Redesigning a minibinder against Pyrodictium phosphoribosyl-ATP pyrophosphatase

This site asks a binder to cover a helical surface where positive and negative side chains lie close to each other and to hydrophobic ones. Burying the hydrophobic groups is generally favorable, but any charge covered along with them needs a partner to replace the water it loses. The target is phosphoribosyl-ATP pyrophosphatase from Pyrodictium, and the binder is a helical protein of 82 residues.

Target sequence: MTGSSCLGFLEELDRVIEQRAREMPEGSYTARLLRDPGLAARKLGEEAAEAMVEALIGTRERLVEEAADLLYHLMVLLRLRGASLCDVARALEARAGWRRG

Starting binder: SEEEEKKLRIIALNLAVNAVLVQIIAMYAERGNLPKANEYADALREANRLVDDPDLTLDEIISELEERLEFYKAALEELAAQ

Structure prediction before any mutation:
């Protein structure tokens, strides 16, 4: 797995989450979270705390696993308000001034 | 509604318990006391499992989280005094 292709997967995942928000298929964990915003919000908080624990006393591998869970739940939470990872990236870009460089 | 208010309270309590526990874990990690840090990490995971326990009512979950919050806040204060 190359580094360039792995970041492209996040864009792909965001598109899948958007599709799940439109279709709300049975048996989909993403759809379950989208139907229950309180659950989605609670899971985000839990994954954040667990990622902090792994950062402080865990392994790189465990931290990556918890960070993946955290990122996924953040992406779902964004979708609850019609926002995307692209929206977040643009906000970060504006702060950094990358386009002037 | 009363049920919605309890669910919001559970979210707030769960976040508070996790935050206090992360602080305790960080302090023990800084001191190199990994056994204690891991003990509180287990407590954090248990609190998160508690919220999803299908056998507990909303009131029981709230009561458990409130008790844990007070206990861990006291532990944090004692630890922070040094």

All structures and binding effects here are computed estimates, and only experiments could confirm them.

The first variant combines A29K in binder helix 1 with R45Y and V51A in helix 2, and is predicted to bind better. K29 lies against target L56 and I57, which alanine hardly reached. Y45 trades a salt bridge with target E54 for a hydrogen bond, packs on E50 and removes a positive charge near R62. A51 stays against target R42 and adds a backbone hydrogen bond to it. Some contacts disappear, including binder N14's hydrogen bond to target E46. The gain cannot be assigned to one change, and all three enter the working design.

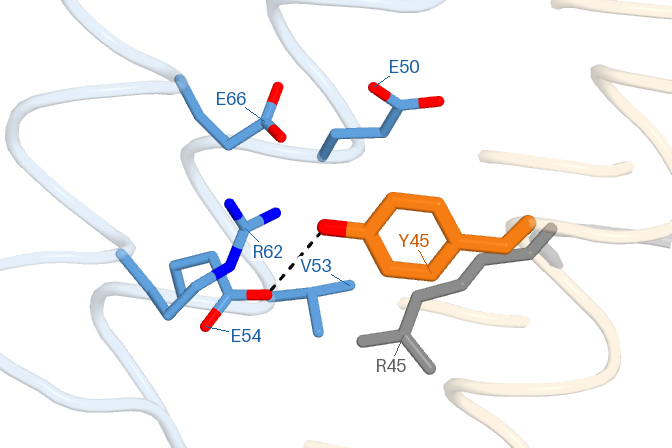
R45Y beside target E50, V53, E54, R62 and E66, with the old side chain gray, the new one orange and target residues blue. Dashes in these pictures mark polar contacts in a single prediction; only those that persist from model to model count as bonds in the text.

V22L with A26V, both in helix 1, leaves predicted binding about the same. L22 reaches target A49 as well as M52, while V26, like alanine, only grazes L56. The extra bulk brings no evident benefit and is not kept.

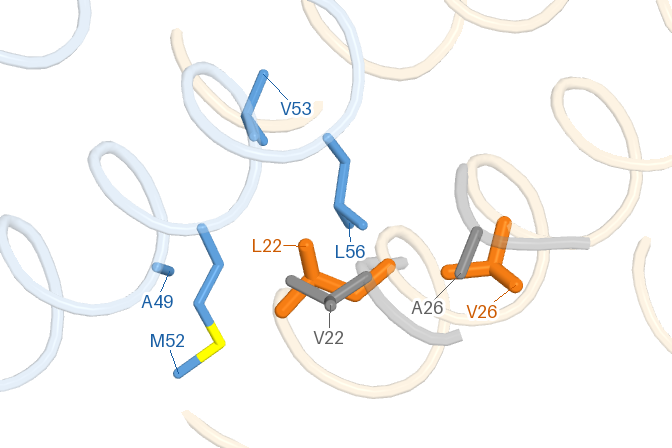
V22L and A26V near target A49, M52, V53 and L56.

Pairing A26D with A51L is predicted to bind about as well as the working design. D26 rests on target L56, and L51 packs on R42 without the backbone hydrogen bond. Binder R49 gains salt bridges to target E46 and E50 but also approaches the positive K43, so gains and costs may cancel. Neither change stays.

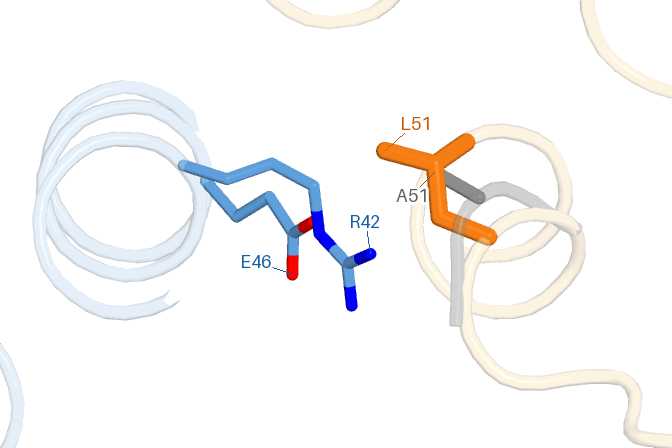
A51L beside target R42 and E46.

With I11N in helix 1, the design is predicted to bind better. Isoleucine simply packed on target G38 and R42. Asparagine keeps the R42 packing and hydrogen-bonds to both R42 and the G38 backbone, which suggests that a small amide suits the exposed backbone beside an arginine. Binder N14 also regains its bond to target E46, and L15 settles on R42 and G45, although A51 loses its backbone bond. N11 is carried forward.

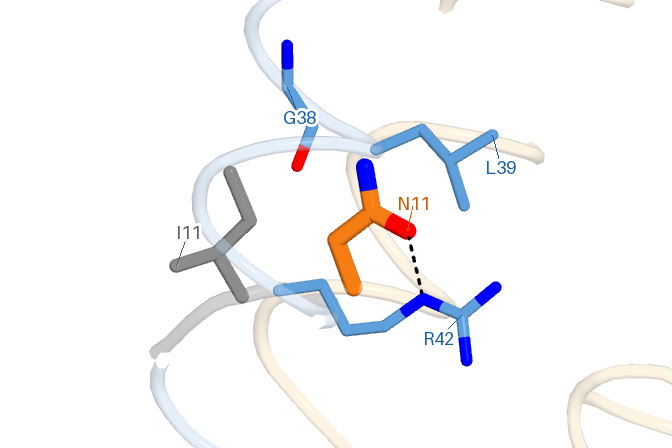
I11N beside target G38, L39 and R42.

N48S, in helix 2, is predicted to bind far worse. Serine still touches target E46 but loses the hydrogen bond to E50, and binder L15 slips off target R42. The shorter side chain probably leaves a covered carboxylate without its donor. N48 stays.

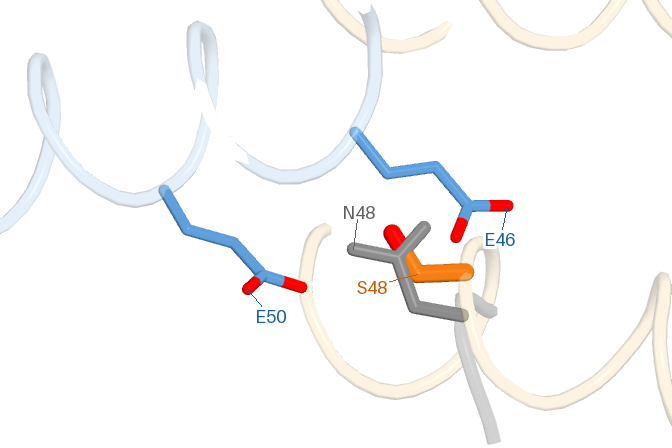
N48S beside target E46 and E50.

The variant carrying K29M and Y45K is predicted to bind far worse, and is dropped. It yields no reliable model of the complex, so its contacts cannot be read. It removes both the lysine lying on target L56 and I57 and the tyrosine that met E50 and E54, and either loss could be responsible.

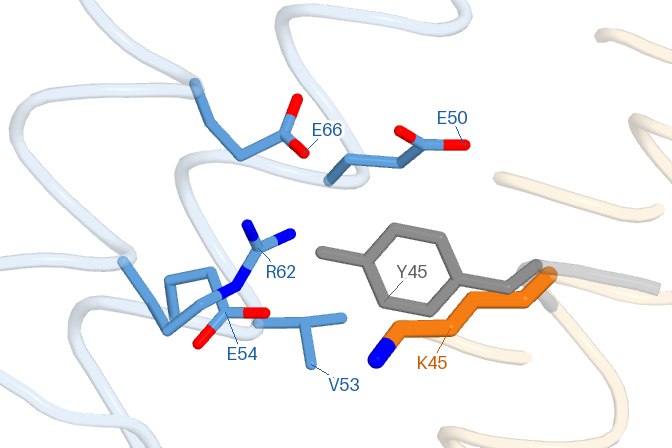
Y45K among target E50, V53, E54, R62 and E66.

For L15F with K29L, predicted binding is also far worse, with no dependable placement on the target. Leucine 15 of the binder fitted against target R42 and G45, where a rigid ring may lack room, but the simultaneous loss of K29 prevents a clean assignment. Both are discarded.

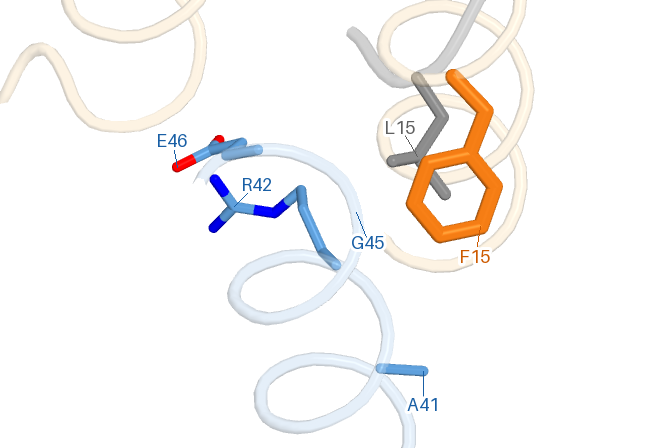
L15F near target A41, R42, G45 and E46.

N11W is predicted to bind far worse and is set aside. The binding pose is too uncertain to interpret, but a bulky indole is unlikely to reproduce asparagine's hydrogen bonds to target G38 and R42.

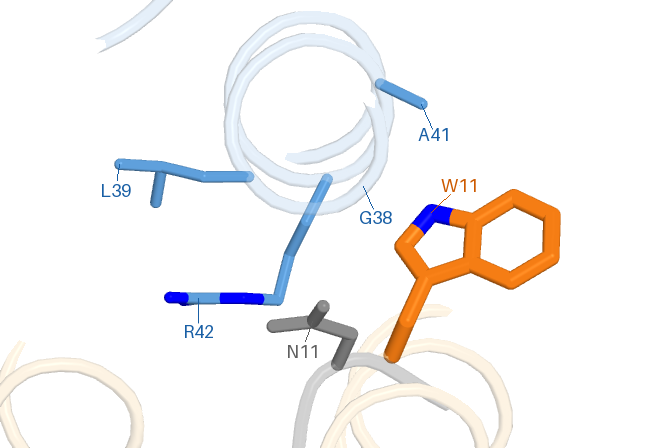
N11W near target G38, L39, A41 and R42.

Together, L15P, L34A and D52A are predicted to bind worse. None of the new residues holds a steady contact. Binder position 15 leaves target R42 and G45, position 34 loses its faint touch on I57, and position 52 gives up salt bridges to R42 and K43. Proline may also distort helix 1, where N14 loses its bond to target E46. New packing by binder I10, N14 and L44 apparently does not compensate, and the working design stands.

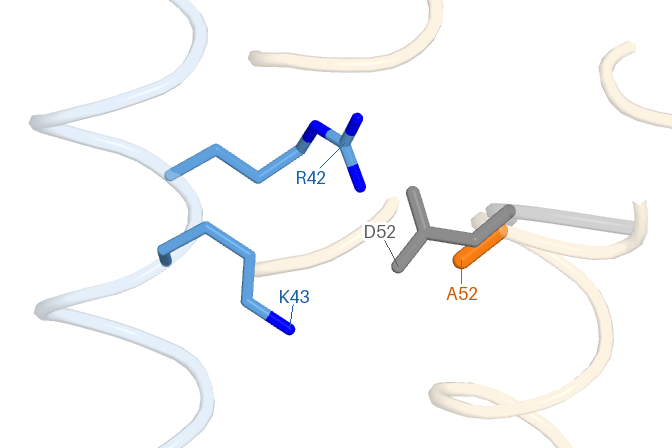
D52A beside target R42 and K43.

K29I on its own is predicted to bind far worse. Isoleucine still packs on target L56 and I57, but binder V-shaped coverage of this patch thins as I25 and A37 lose contact with I57. Lysine's flexible chain may cover the patch while keeping its charge in water, an arrangement that hydrophobic replacements cannot copy. K29 is retained.

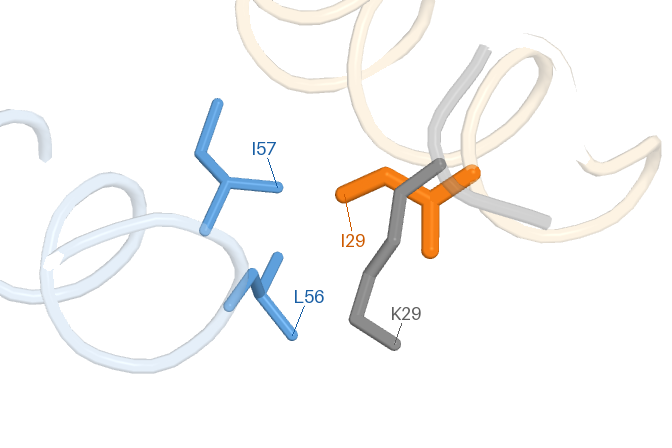
K29I beside target L56 and I57.

The helix 2 change N38K is predicted to bind better. Both side chains merely brush target I57, although binder L34 now packs on it. These contacts explain little, and lysine's stronger preference for helices may contribute. K38 joins the working design.

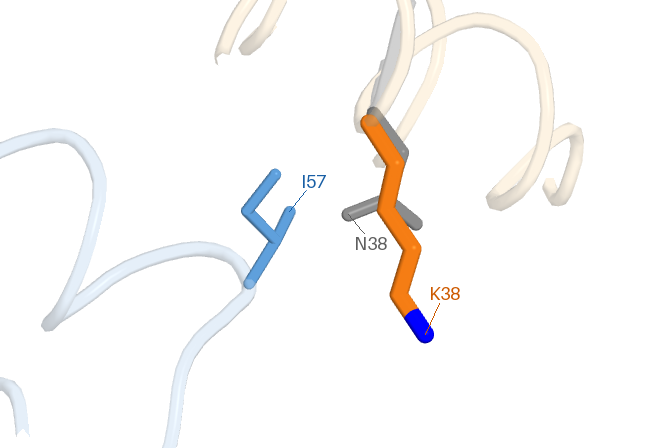
N38K near target I57.

With N11Y, the design is predicted to bind far worse. Tyrosine packs on target A41 and R42 but loses the hydrogen bond to R42. Binder N14 loses its bond to target E46, and L15 leaves R42. As with tryptophan, a large ring seems a poor substitute for the small amide, so N11 remains.

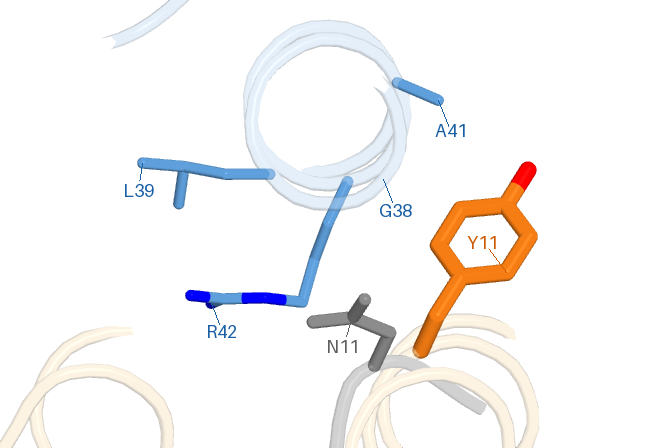
N11Y near target G38, L39, A41 and R42.

N14S and I25V shorten two helix 1 side chains, and the pair is predicted to bind better. S14 preserves the hydrogen bond to target E46 and adds packing on R42, while V25 reaches V53 as well as I57. Binder N18, A41 and L44 gain contacts with target E46, V53 and A49, respectively. Smaller side chains may let the helices sit closer, though neither change is tested alone. Both are kept.

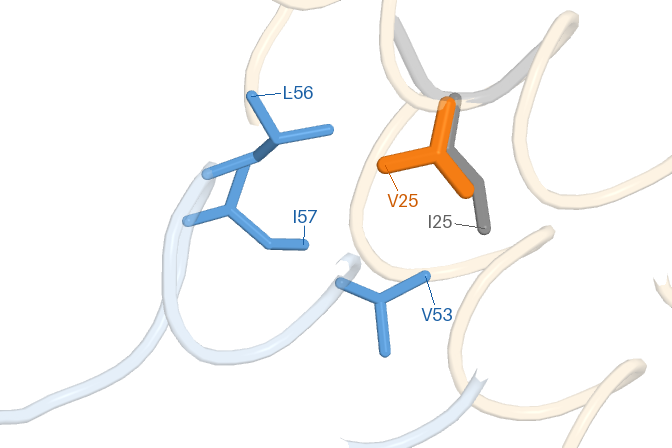
I25V beside target V53, L56 and I57.

Combining L15F with D52S gives a variant predicted to bind worse. F15 makes no steady contact where leucine packed on target R42 and G45. S52 replaces the salt bridges to R42 and K43 with a hydrogen bond to R42, and binder N18 comes away from target E46. Phenylalanine again appears ill suited, but its effect is not isolated. Neither change is adopted.

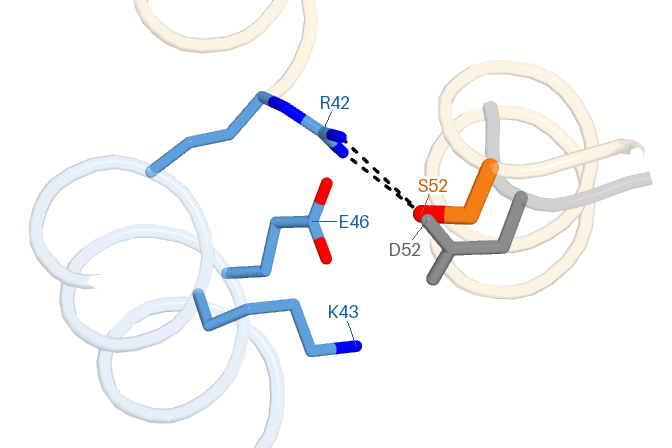
D52S beside target R42, K43 and E46.

L8A in helix 1 with K73E in helix 3 is predicted to bind better. Neither position contacts the target steadily before or after, so the interface does not explain the gain. Both enter the working design.

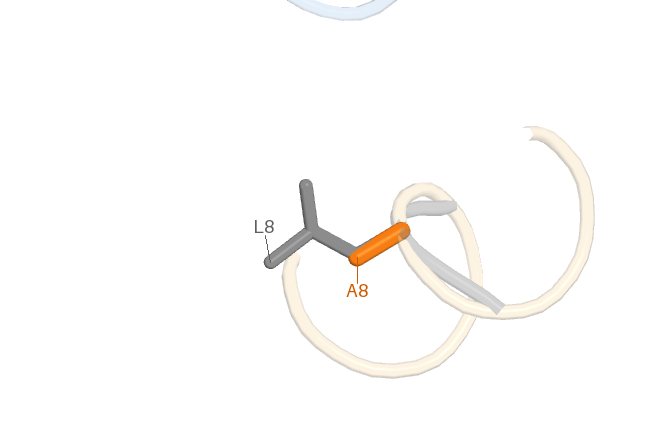
L8A, with no target residue close enough to be drawn.

A26M makes no appreciable difference to predicted binding. Methionine packs on target L56, which alanine only skimmed, but added contact here again seems to count for little. A26 stays.

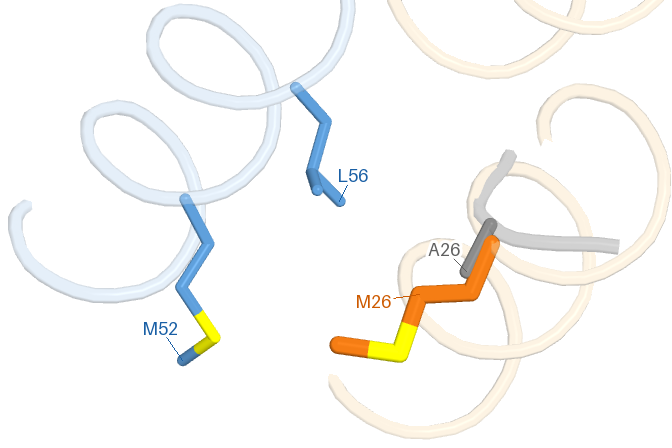
A26M near target M52 and L56.

D52G is predicted to bind about the same and is not kept. Glycine barely reaches target R42, giving up the salt bridges to R42 and K43 but also removing a negative charge near E46. These effects may offset each other. This suggests that the earlier losses with D52A and D52S owe more to their accompanying changes, which both times included position 15.

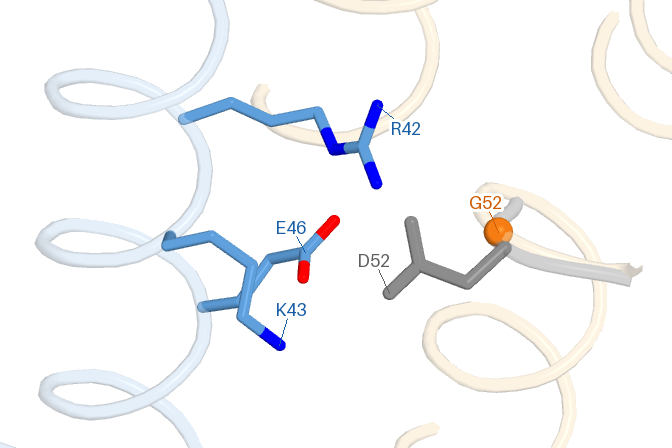
D52G beside target R42, K43 and E46.

The best design carries L8A, I11N, N14S, I25V, A29K, N38K, R45Y, V51A and K73E. It is predicted to bind far better than the starting binder, and its interface is modelled with confidence.

Final binder: SEEEEKKARINALSLAVNAVLVQIVAMYKERGNLPKAKEYADALYEANRLADDPDLTLDEIISELEERLEFYEAALEELAAQ

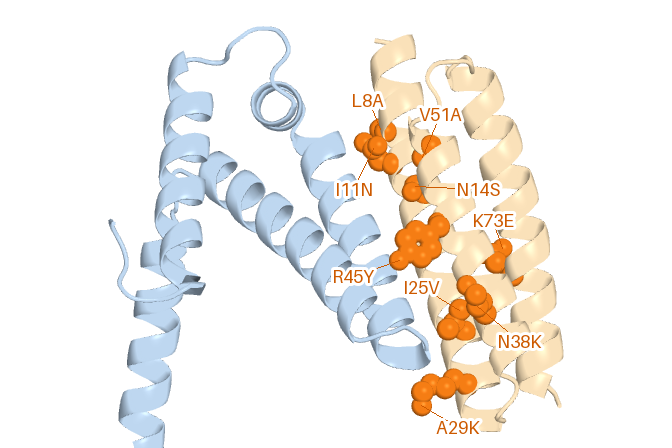
The final complex, with the target pale blue, the binder pale orange and side chains that differ from the start shown as orange spheres.

Around the target's charges, the predictions favor well-placed hydrogen bonds. The clearest cases are binder N11, bonding to target R42 and the G38 backbone, and binder N48, bonding to E50. Binder S14 meets target E46, and Y45 ends up hydrogen-bonded to E54, R62 and E66, although both arrive alongside other changes.

Along the target's nonpolar stretch, the predictions favor modest aliphatic side chains: binder L15 over G45, V22 on A49 and M52, V25 on V53 and I57, and A37, A41 and L44 alongside. Position 29 does best with lysine lying across target L56 and I57. Position 26 is tolerant, and the salt bridges of D52 appear dispensable. The changes to avoid are aromatic rings at 11, shortening 48 to serine, hydrophobic replacements for K29 and, on less direct evidence, phenylalanine or proline at 15.